Designing a minibinder against a TPR repeat protein

The starting design is a 70-residue minibinder that lays two helices across its target, a TPR repeat-containing protein from Candidatus Magnetoglobus multicellularis str. Araruama.

Target sequence (possibly one domain of the protein): MHIFSDFSINYYDNSDLAELYRSQGKYEEAESLFQRSLGIIETKLGKDHPHVARTLNNMASGLYRGKYEAETLYKRSLGIYEKILGKDHPSVATTLNNLAGWYYRSQGKCEEAETLYKRCLGIRETRLGKNHQDVAQTLNNLADLYWSQGRYEKAKPLIERSLKIIENIFGKDHPKYITVMNKYS

Starting design: MEEDEEFLEELRELIREFKELLEKFEEEYEDEDDLDDEEREQLQAIYEFMQEILEILEDLEEDIEKKRRQ

Folding the sequences together gives this model.
Amino acid sequence: MHIFSDFSINYYDNSDLAELYRSQGKYEEAESLFQRSLGIIETKLGKDHPHVARTLNNMASGLYRGKYEAETLYKRSLGIYEKILGKDHPSVATTLNNLAGWYYRSQGKCEEAETLYKRCLGIRETRLGKNHQDVAQTLNNLADLYWSQGRYEKAKPLIERSLKIIENIFGKDHPKYITVMNKYS
Amino acid sequence: MEEDEEFLEELRELIREFKELLEKFEEEYEDEDDLDDEEREQLQAIYEFMQEILEILEDLEEDIEKKRRQ
Repeated sequence: MHIFSDFSINYYDNSDLAELYRSQGKYEEAESLFQRSLGIIETKLGKDHPHVARTLNNMASGLYRGKYEAETLYKRSLGIYEKILGKDHPSVATTLNNLAGWYYRSQGKCEEAETLYKRCLGIRETRLGKNHQDVAQTLNNLADLYWSQGRYEKAKPLIERSLKIIENIFGKDHPKYITVMNKYS
Repeated sequence: MEEDEEFLEELRELIREFKELLEKFEEEYEDEDDLDDEEREQLQAIYEFMQEILEILEDLEEDIEKKRRQ
């Protein structure tokens, strides 16, 4: 499983993340490198290239996580992917998942996050299949959102469905299964 | 052509700087005793995000080199 998708489930507090980056003494150097990287990629491949969208999504999810600027980066990434690959492409789903989790959820904007997770779920179910592990990831993210709001009756069927998918693919002894079980026990 | 060589030099310097930052980040990540599990996971995700950008830059460098040799 890609670590970025796991982190989208678990991050809710932007002030702690910002303090961690500053305490490591790496924030300004990393920002300079990321901006230069984006510039080089745009110059050589064009501003609407999928590598630009991937870079923007990664910048928003990493260095700019929880920051006001991340929303703009995500929306630009989303716009590129939708234009080049189509509104129902799995890359669009990935960007929706990250925008919902790393930005809207972290800002307490639960209605916005729910809308994007549901769209992500629809795309992933249609394009990857209802039993795909990325569908399980989206179910977990949406369930966690409902759980954090005390909406347990909405969360339970999503958790149950996700666990069935994860069990079928990985088995009950796999960390992905155990993590979900422990979180909602 | 001259643009491509200047561009390639800038790209290579950026790749080198990125690799140096990743090494510094990796060394400090292992030694941070005050991080709880959530903070450690956040730091690891950022490290892996940086690795993805480096891969894009390295792929771009390879593509440019292949074009110049043809």

The binder's first helix runs along target L33, F34 and I40, with salt bridges to K26, R36 and K44. Its second helix covers target F34, I41, L45 and the stretch from H51 to G62. All structures and outcomes here are computed, and none has been tested experimentally.

The first design, L11Y/L43F, is predicted to bind worse than the start. Binder Y11 rests on target I40 just as the leucine did, and position 43 makes no steady contact either way. Meanwhile, binder L21 and K24 slip off target K26, and binder L57 off I41. The bulkier rings may disturb how the helices sit.

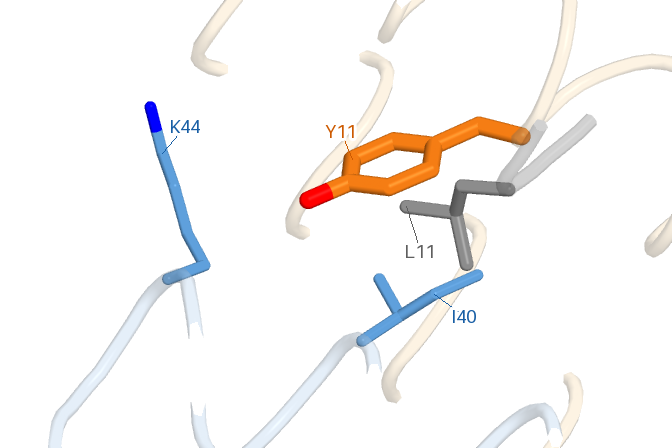
L11Y near target I40 and K44, with the old side chain gray, the new one orange and target residues blue. Each close-up shows one of several predicted models, with close polar atoms joined by dashes; the description keeps to bonds found in a majority of the models.

For L14Y/L57I, the computed verdict is a weaker binder. In the first helix, L14 packs against target L33, R36 and S37. Tyrosine adds hydrogen bonds to S37 and the L33 backbone, while binder I57 keeps the leucine's partners. But binder D4 loses its salt bridge to target K44, and other first-helix contacts go too, so the new bonds may come at the expense of fit.

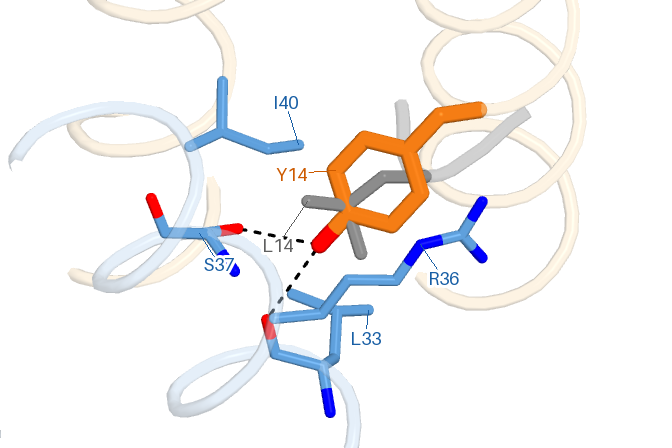
L14Y with target L33, R36, S37 and I40.

E17Y is predicted to be a far worse binder. The binder's glutamate lies against target L33 and pairs with the positive R36. Tyrosine cannot supply that charge, which may explain the drop, although the variant yields no reliable bound structure to inspect.

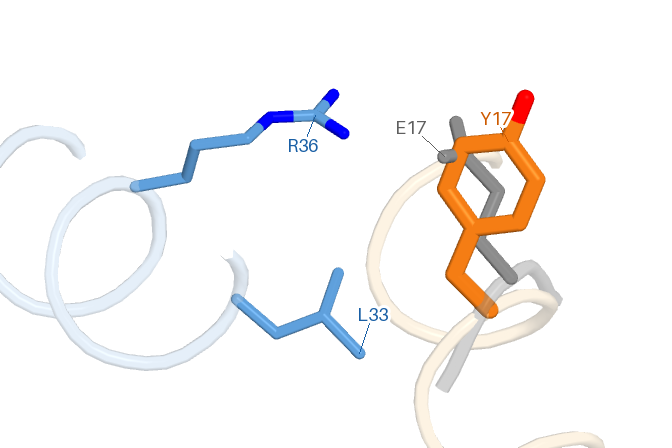
E17Y with target L33 and R36.

With Q42V, the complex is expected to be about as stable as before. In the binder's second helix, Q42 only grazes target R65. Valine finds a hydrophobic partner in target L17, but the salt bridge from binder D4 disappears. The starting design stays in place.

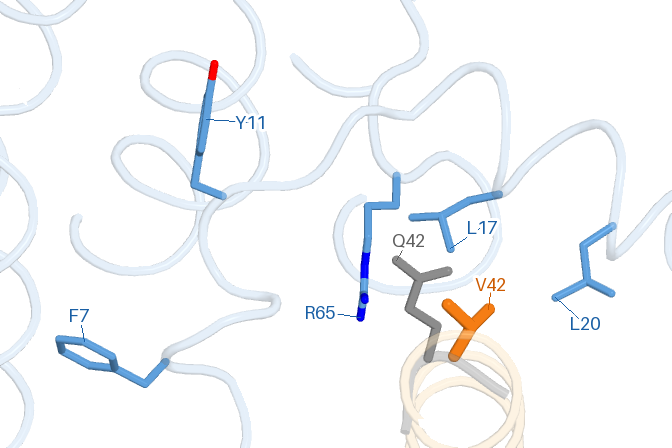
Q42V with target F7, Y11, L17, L20 and R65.

Compared with the start, E39R/Q42Y is predicted to bind better. Binder E39 had no steady partner, whereas arginine hydrogen-bonds to target Y21. The new Y42 spreads across target N14, L17, A18, Y21 and Y27. A broad ring plausibly suits this largely nonpolar patch better than the small valine did, though the two mutations share the credit. This becomes the best design so far.

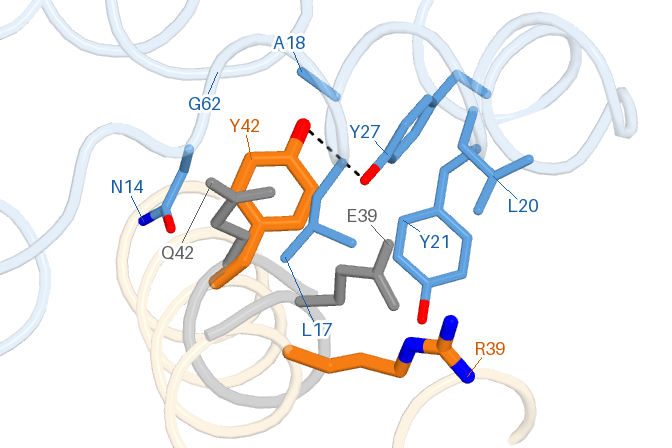
Q42Y and E39R with target N14, L17, A18, L20, Y21, Y27 and G62.

The prediction for F49H is an equivalent binder. Histidine keeps the second helix in touch with target N58 and S61, including a hydrogen bond to the N58 backbone, but lets go of G62. A smaller, more polar ring seems adequate here. The best design so far keeps F49.

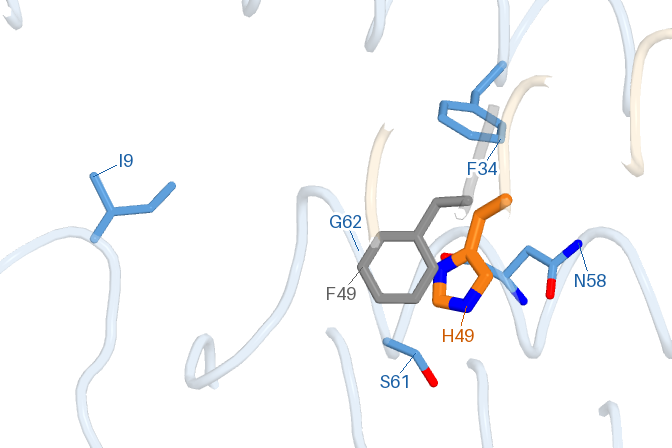
F49H with target I9, F34, N58, S61 and G62.

F49T/L60Q probably weakens binding, according to the prediction. Binder T49 touches target F34 and N58 but no longer covers S61 and G62. Near the end of that helix, Q60 keeps target L45 and loses K44. Both mutations trade hydrophobic surface for polar groups, and either could be responsible.

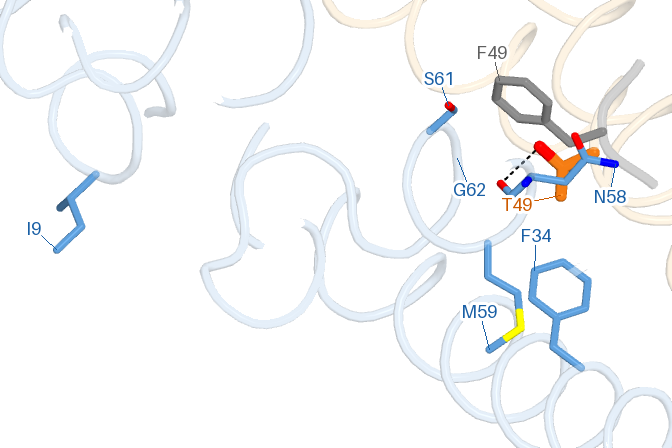
F49T with target I9, F34, N58, M59, S61 and G62.

If the binder takes on L11R/E48D, the modelled complex is much less stable. Binder L11 was only brushing target I40, and neither new residue holds a steady contact. Some second-helix contacts with target N58 and I41 vanish. Aspartate is a poorer helix former than glutamate, but the contacts alone do not explain so large a drop.

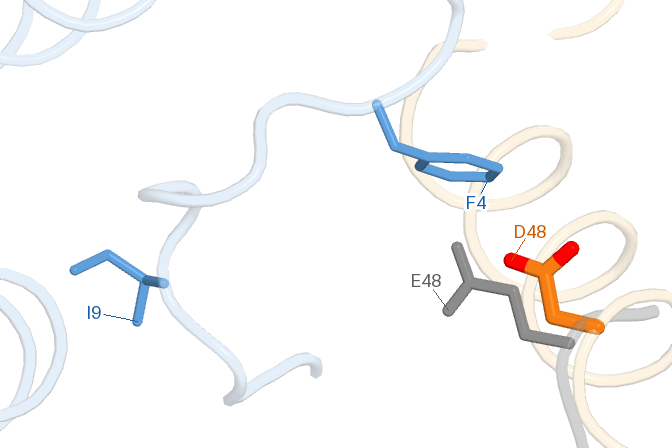
E48D with target F4 and I9.

Set against the best design so far, E28F/E52R is predicted to bind much worse. Binder E28 loses its salt bridge to target K26, leaving a phenylalanine that hardly reaches S23. Binder E52 gives up its hydrogen bond to target N58, where arginine merely packs, bringing positive charge near target R54. A new salt bridge from binder E55 to R54 apparently cannot compensate.

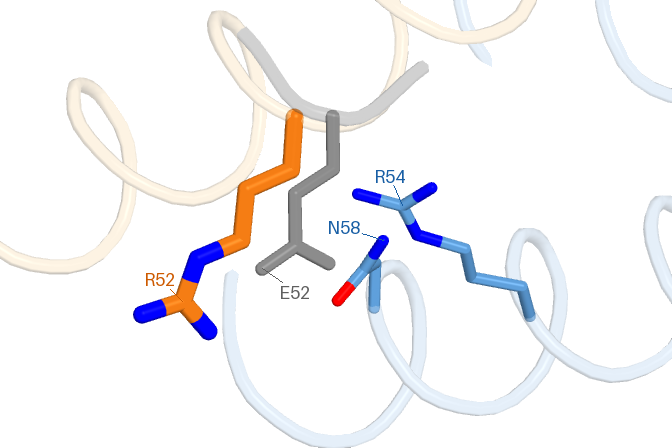
E52R with target R54 and N58.

E41M/Y42F comes out as an equivalent binder in the calculation. Methionine drops the contacts that binder E41 made with target S8 and Y12. Binder F42 still covers target L17, A18, Y21 and Y27, exchanging N14 for R65. This suggests that the ring matters more than its hydroxyl. Neither mutation is kept.

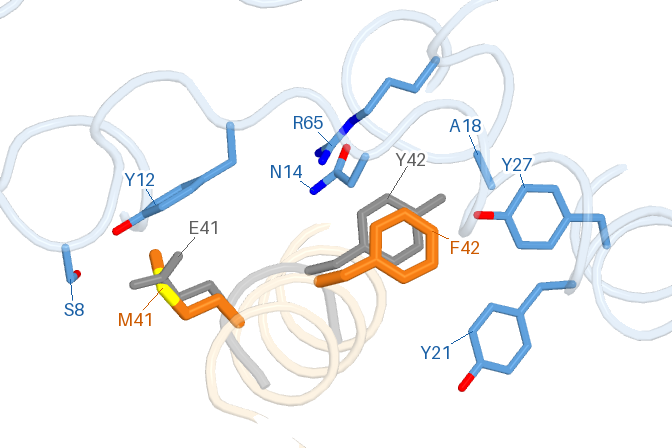
Y42F and E41M with target S8, Y12, N14, A18, Y21, Y27 and R65.

F18L is predicted to make a worse binder. From the first helix, F18 packs against target L33 and F34, while leucine only skims L33. Binder F49 and I53 also lose interactions with target N58. Both side chains are hydrophobic, so the likely problem is leucine's shorter reach.

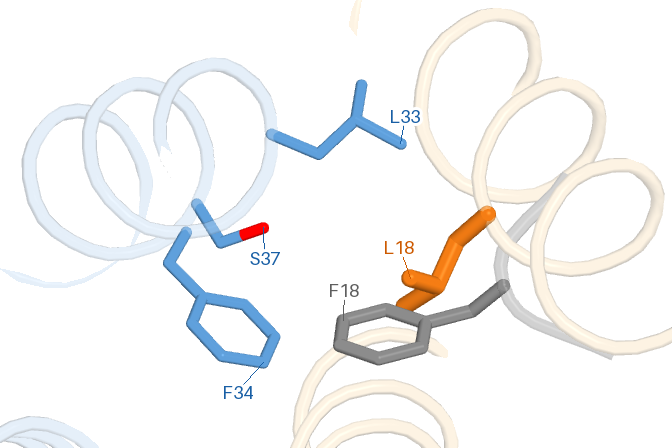
F18L with target L33, F34 and S37.

With Y29L, the complex is expected to be more stable. Neither residue at this binder position steadily touches the target. Elsewhere, binder I46 gains target L63 and binder I53 loses N58, which offers no clear explanation. The effect may be indirect, through the binder's own fold. Y29L joins the best design so far.

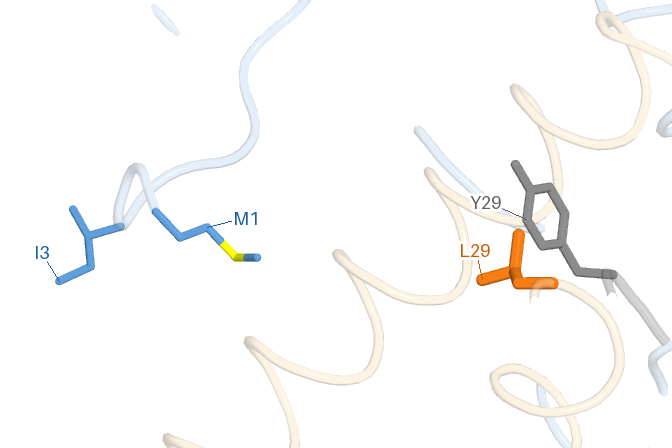
Y29L with target M1 and I3.

Against that design, D4N/I53E is predicted to bind better. Binder position 4 now has no steady contact with either side chain. In the second helix, I53 packs on target F34 and T55. Glutamate preserves that packing and adds hydrogen bonds to target S37 and T55, whose hydroxyls an isoleucine side chain cannot satisfy. That is the likelier source of the gain, though it is not tested alone. Both mutations carry forward.

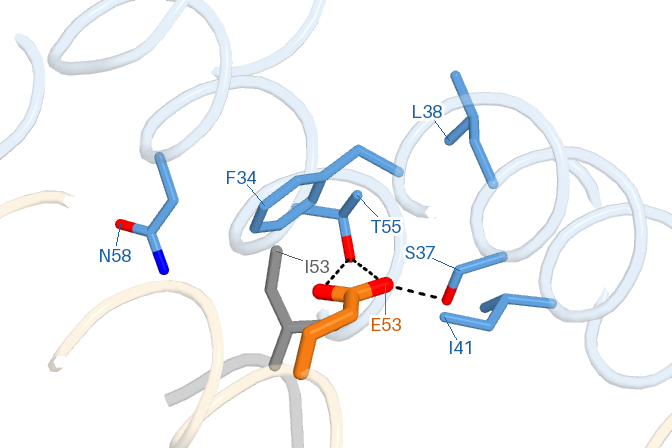
I53E with target F34, S37, L38, I41, T55 and N58.

The computed verdict on F49Y is no real change. The binder's tyrosine lies over target N58, S61 and G62 as phenylalanine does, and its hydroxyl finds no new bond. As with histidine, another flat ring seems to serve. F49 stays.

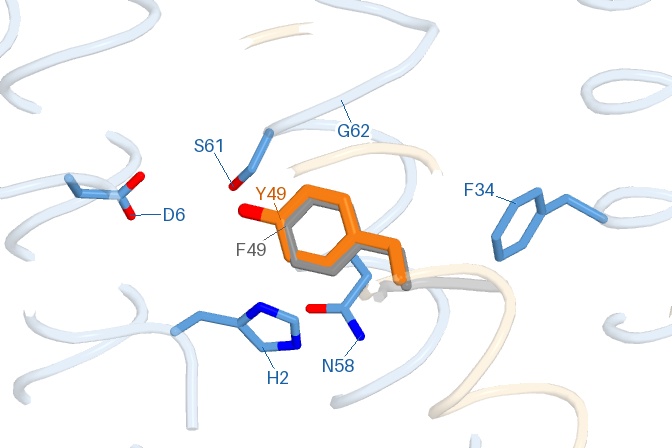
F49Y with target H2, D6, F34, N58, S61 and G62.

L14Y/L43A is probably a worse binder, going by the prediction. Binder Y14 again hydrogen-bonds to the target backbone at L33 and S37, while its neighbors E17 and F18 lose target L33 and F34, respectively. Binder L43 by now packs on target Y21 and Y27, and alanine is too short to do more than graze Y27. Crowding at one site and a gap at the other could both contribute.

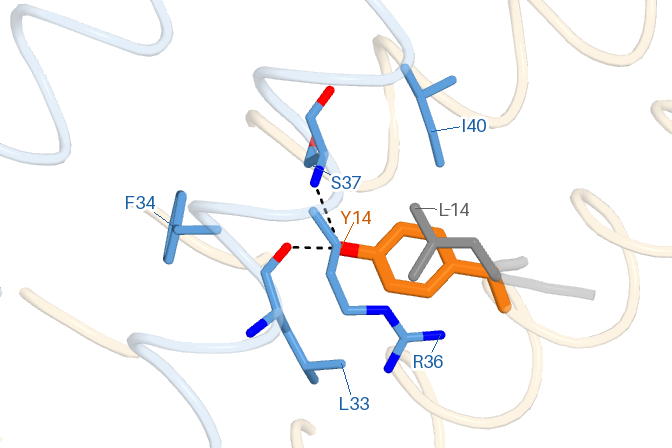
L14Y with target L33, F34, R36, S37 and I40.

Given R39V/L60I, the modelled complex is about as stable as before. Binder V39 keeps target Y21 but loses L17. Binder I60 holds target K44 and L45 and adds I41. Both positions appear to tolerate a branched hydrophobic residue, unless their effects cancel. The best design so far is unchanged.

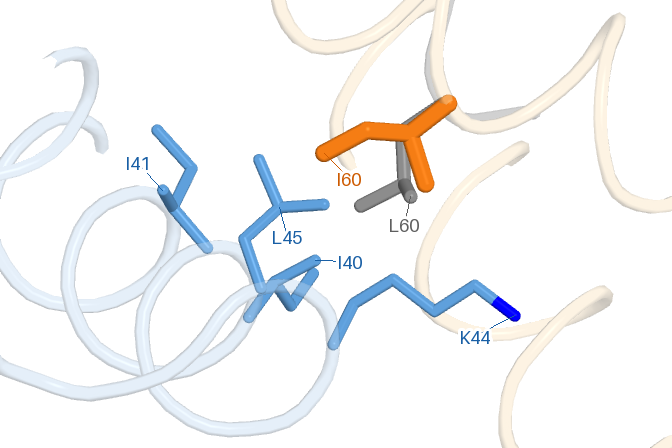
L60I with target I40, I41, K44 and L45.

Next to the best design so far, F49Q/L57S is predicted to bind far worse. Binder Q49 retains only target N58, losing S61 and G62. Binder L57 had packed on target S37 and I41, and serine scarcely reaches S37. Thinning the second helix's packing in two places probably explains the result.

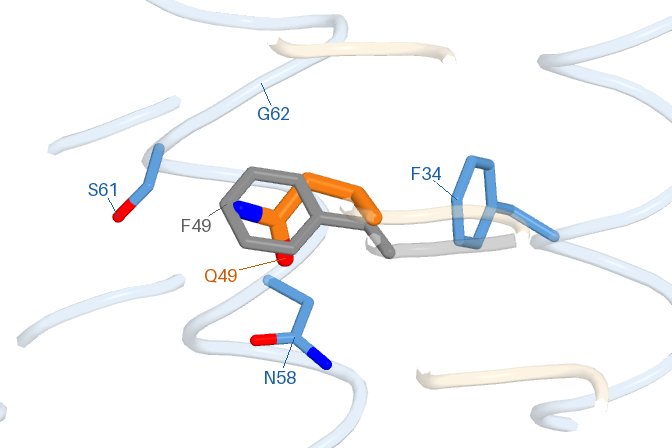
F49Q with target F34, N58, S61 and G62.

The best design overall carries D4N/Y29L/E39R/Q42Y/I53E. It has a confidently modelled interface and is predicted to bind far better than the start.

Final design: MEENEEFLEELRELIREFKELLEKFEEELEDEDDLDDERREYLQAIYEFMQEELEILEDLEEDIEKKRRQ

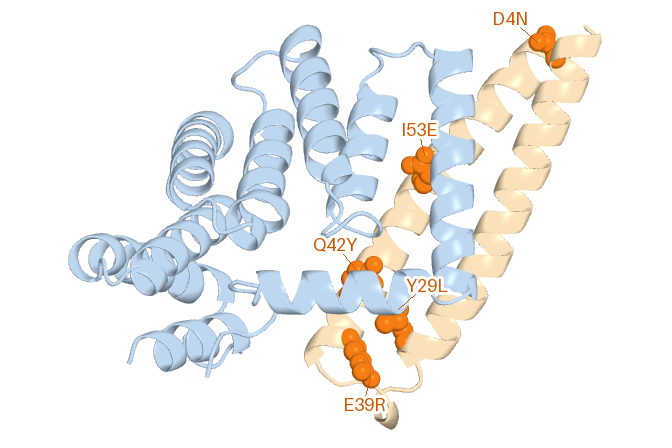
The final complex, with the target pale blue, the binder pale orange and side chains that differ from the start as orange spheres.

So what does this target want? The predictions favor a hydrophobic face on both binder helices. On the first, that means leucine at 14 and a full-sized ring at 18, against target L33, F34 and S37. On the second, it means an aromatic at 42 and leucine at 43 by target Y21 and Y27, a ring at 49 over N58 to G62, and leucine-sized side chains at 57 and 60 along I41 to L45.

They also favor binder glutamates with specific partners: 17 with target R36, 28 with K26, 52 with N58, and 53 with S37 and T55. Away from the interface, leucine is preferred to tyrosine at binder position 29.

The clearest things to avoid are replacing binder E17 with tyrosine and shrinking F18 to leucine. Designs that put tyrosine at 14, change L11, replace E28 and E52, or swap second-helix hydrophobics for small or polar side chains also have weaker predicted binding, though those mutations come in pairs and the blame is less certain.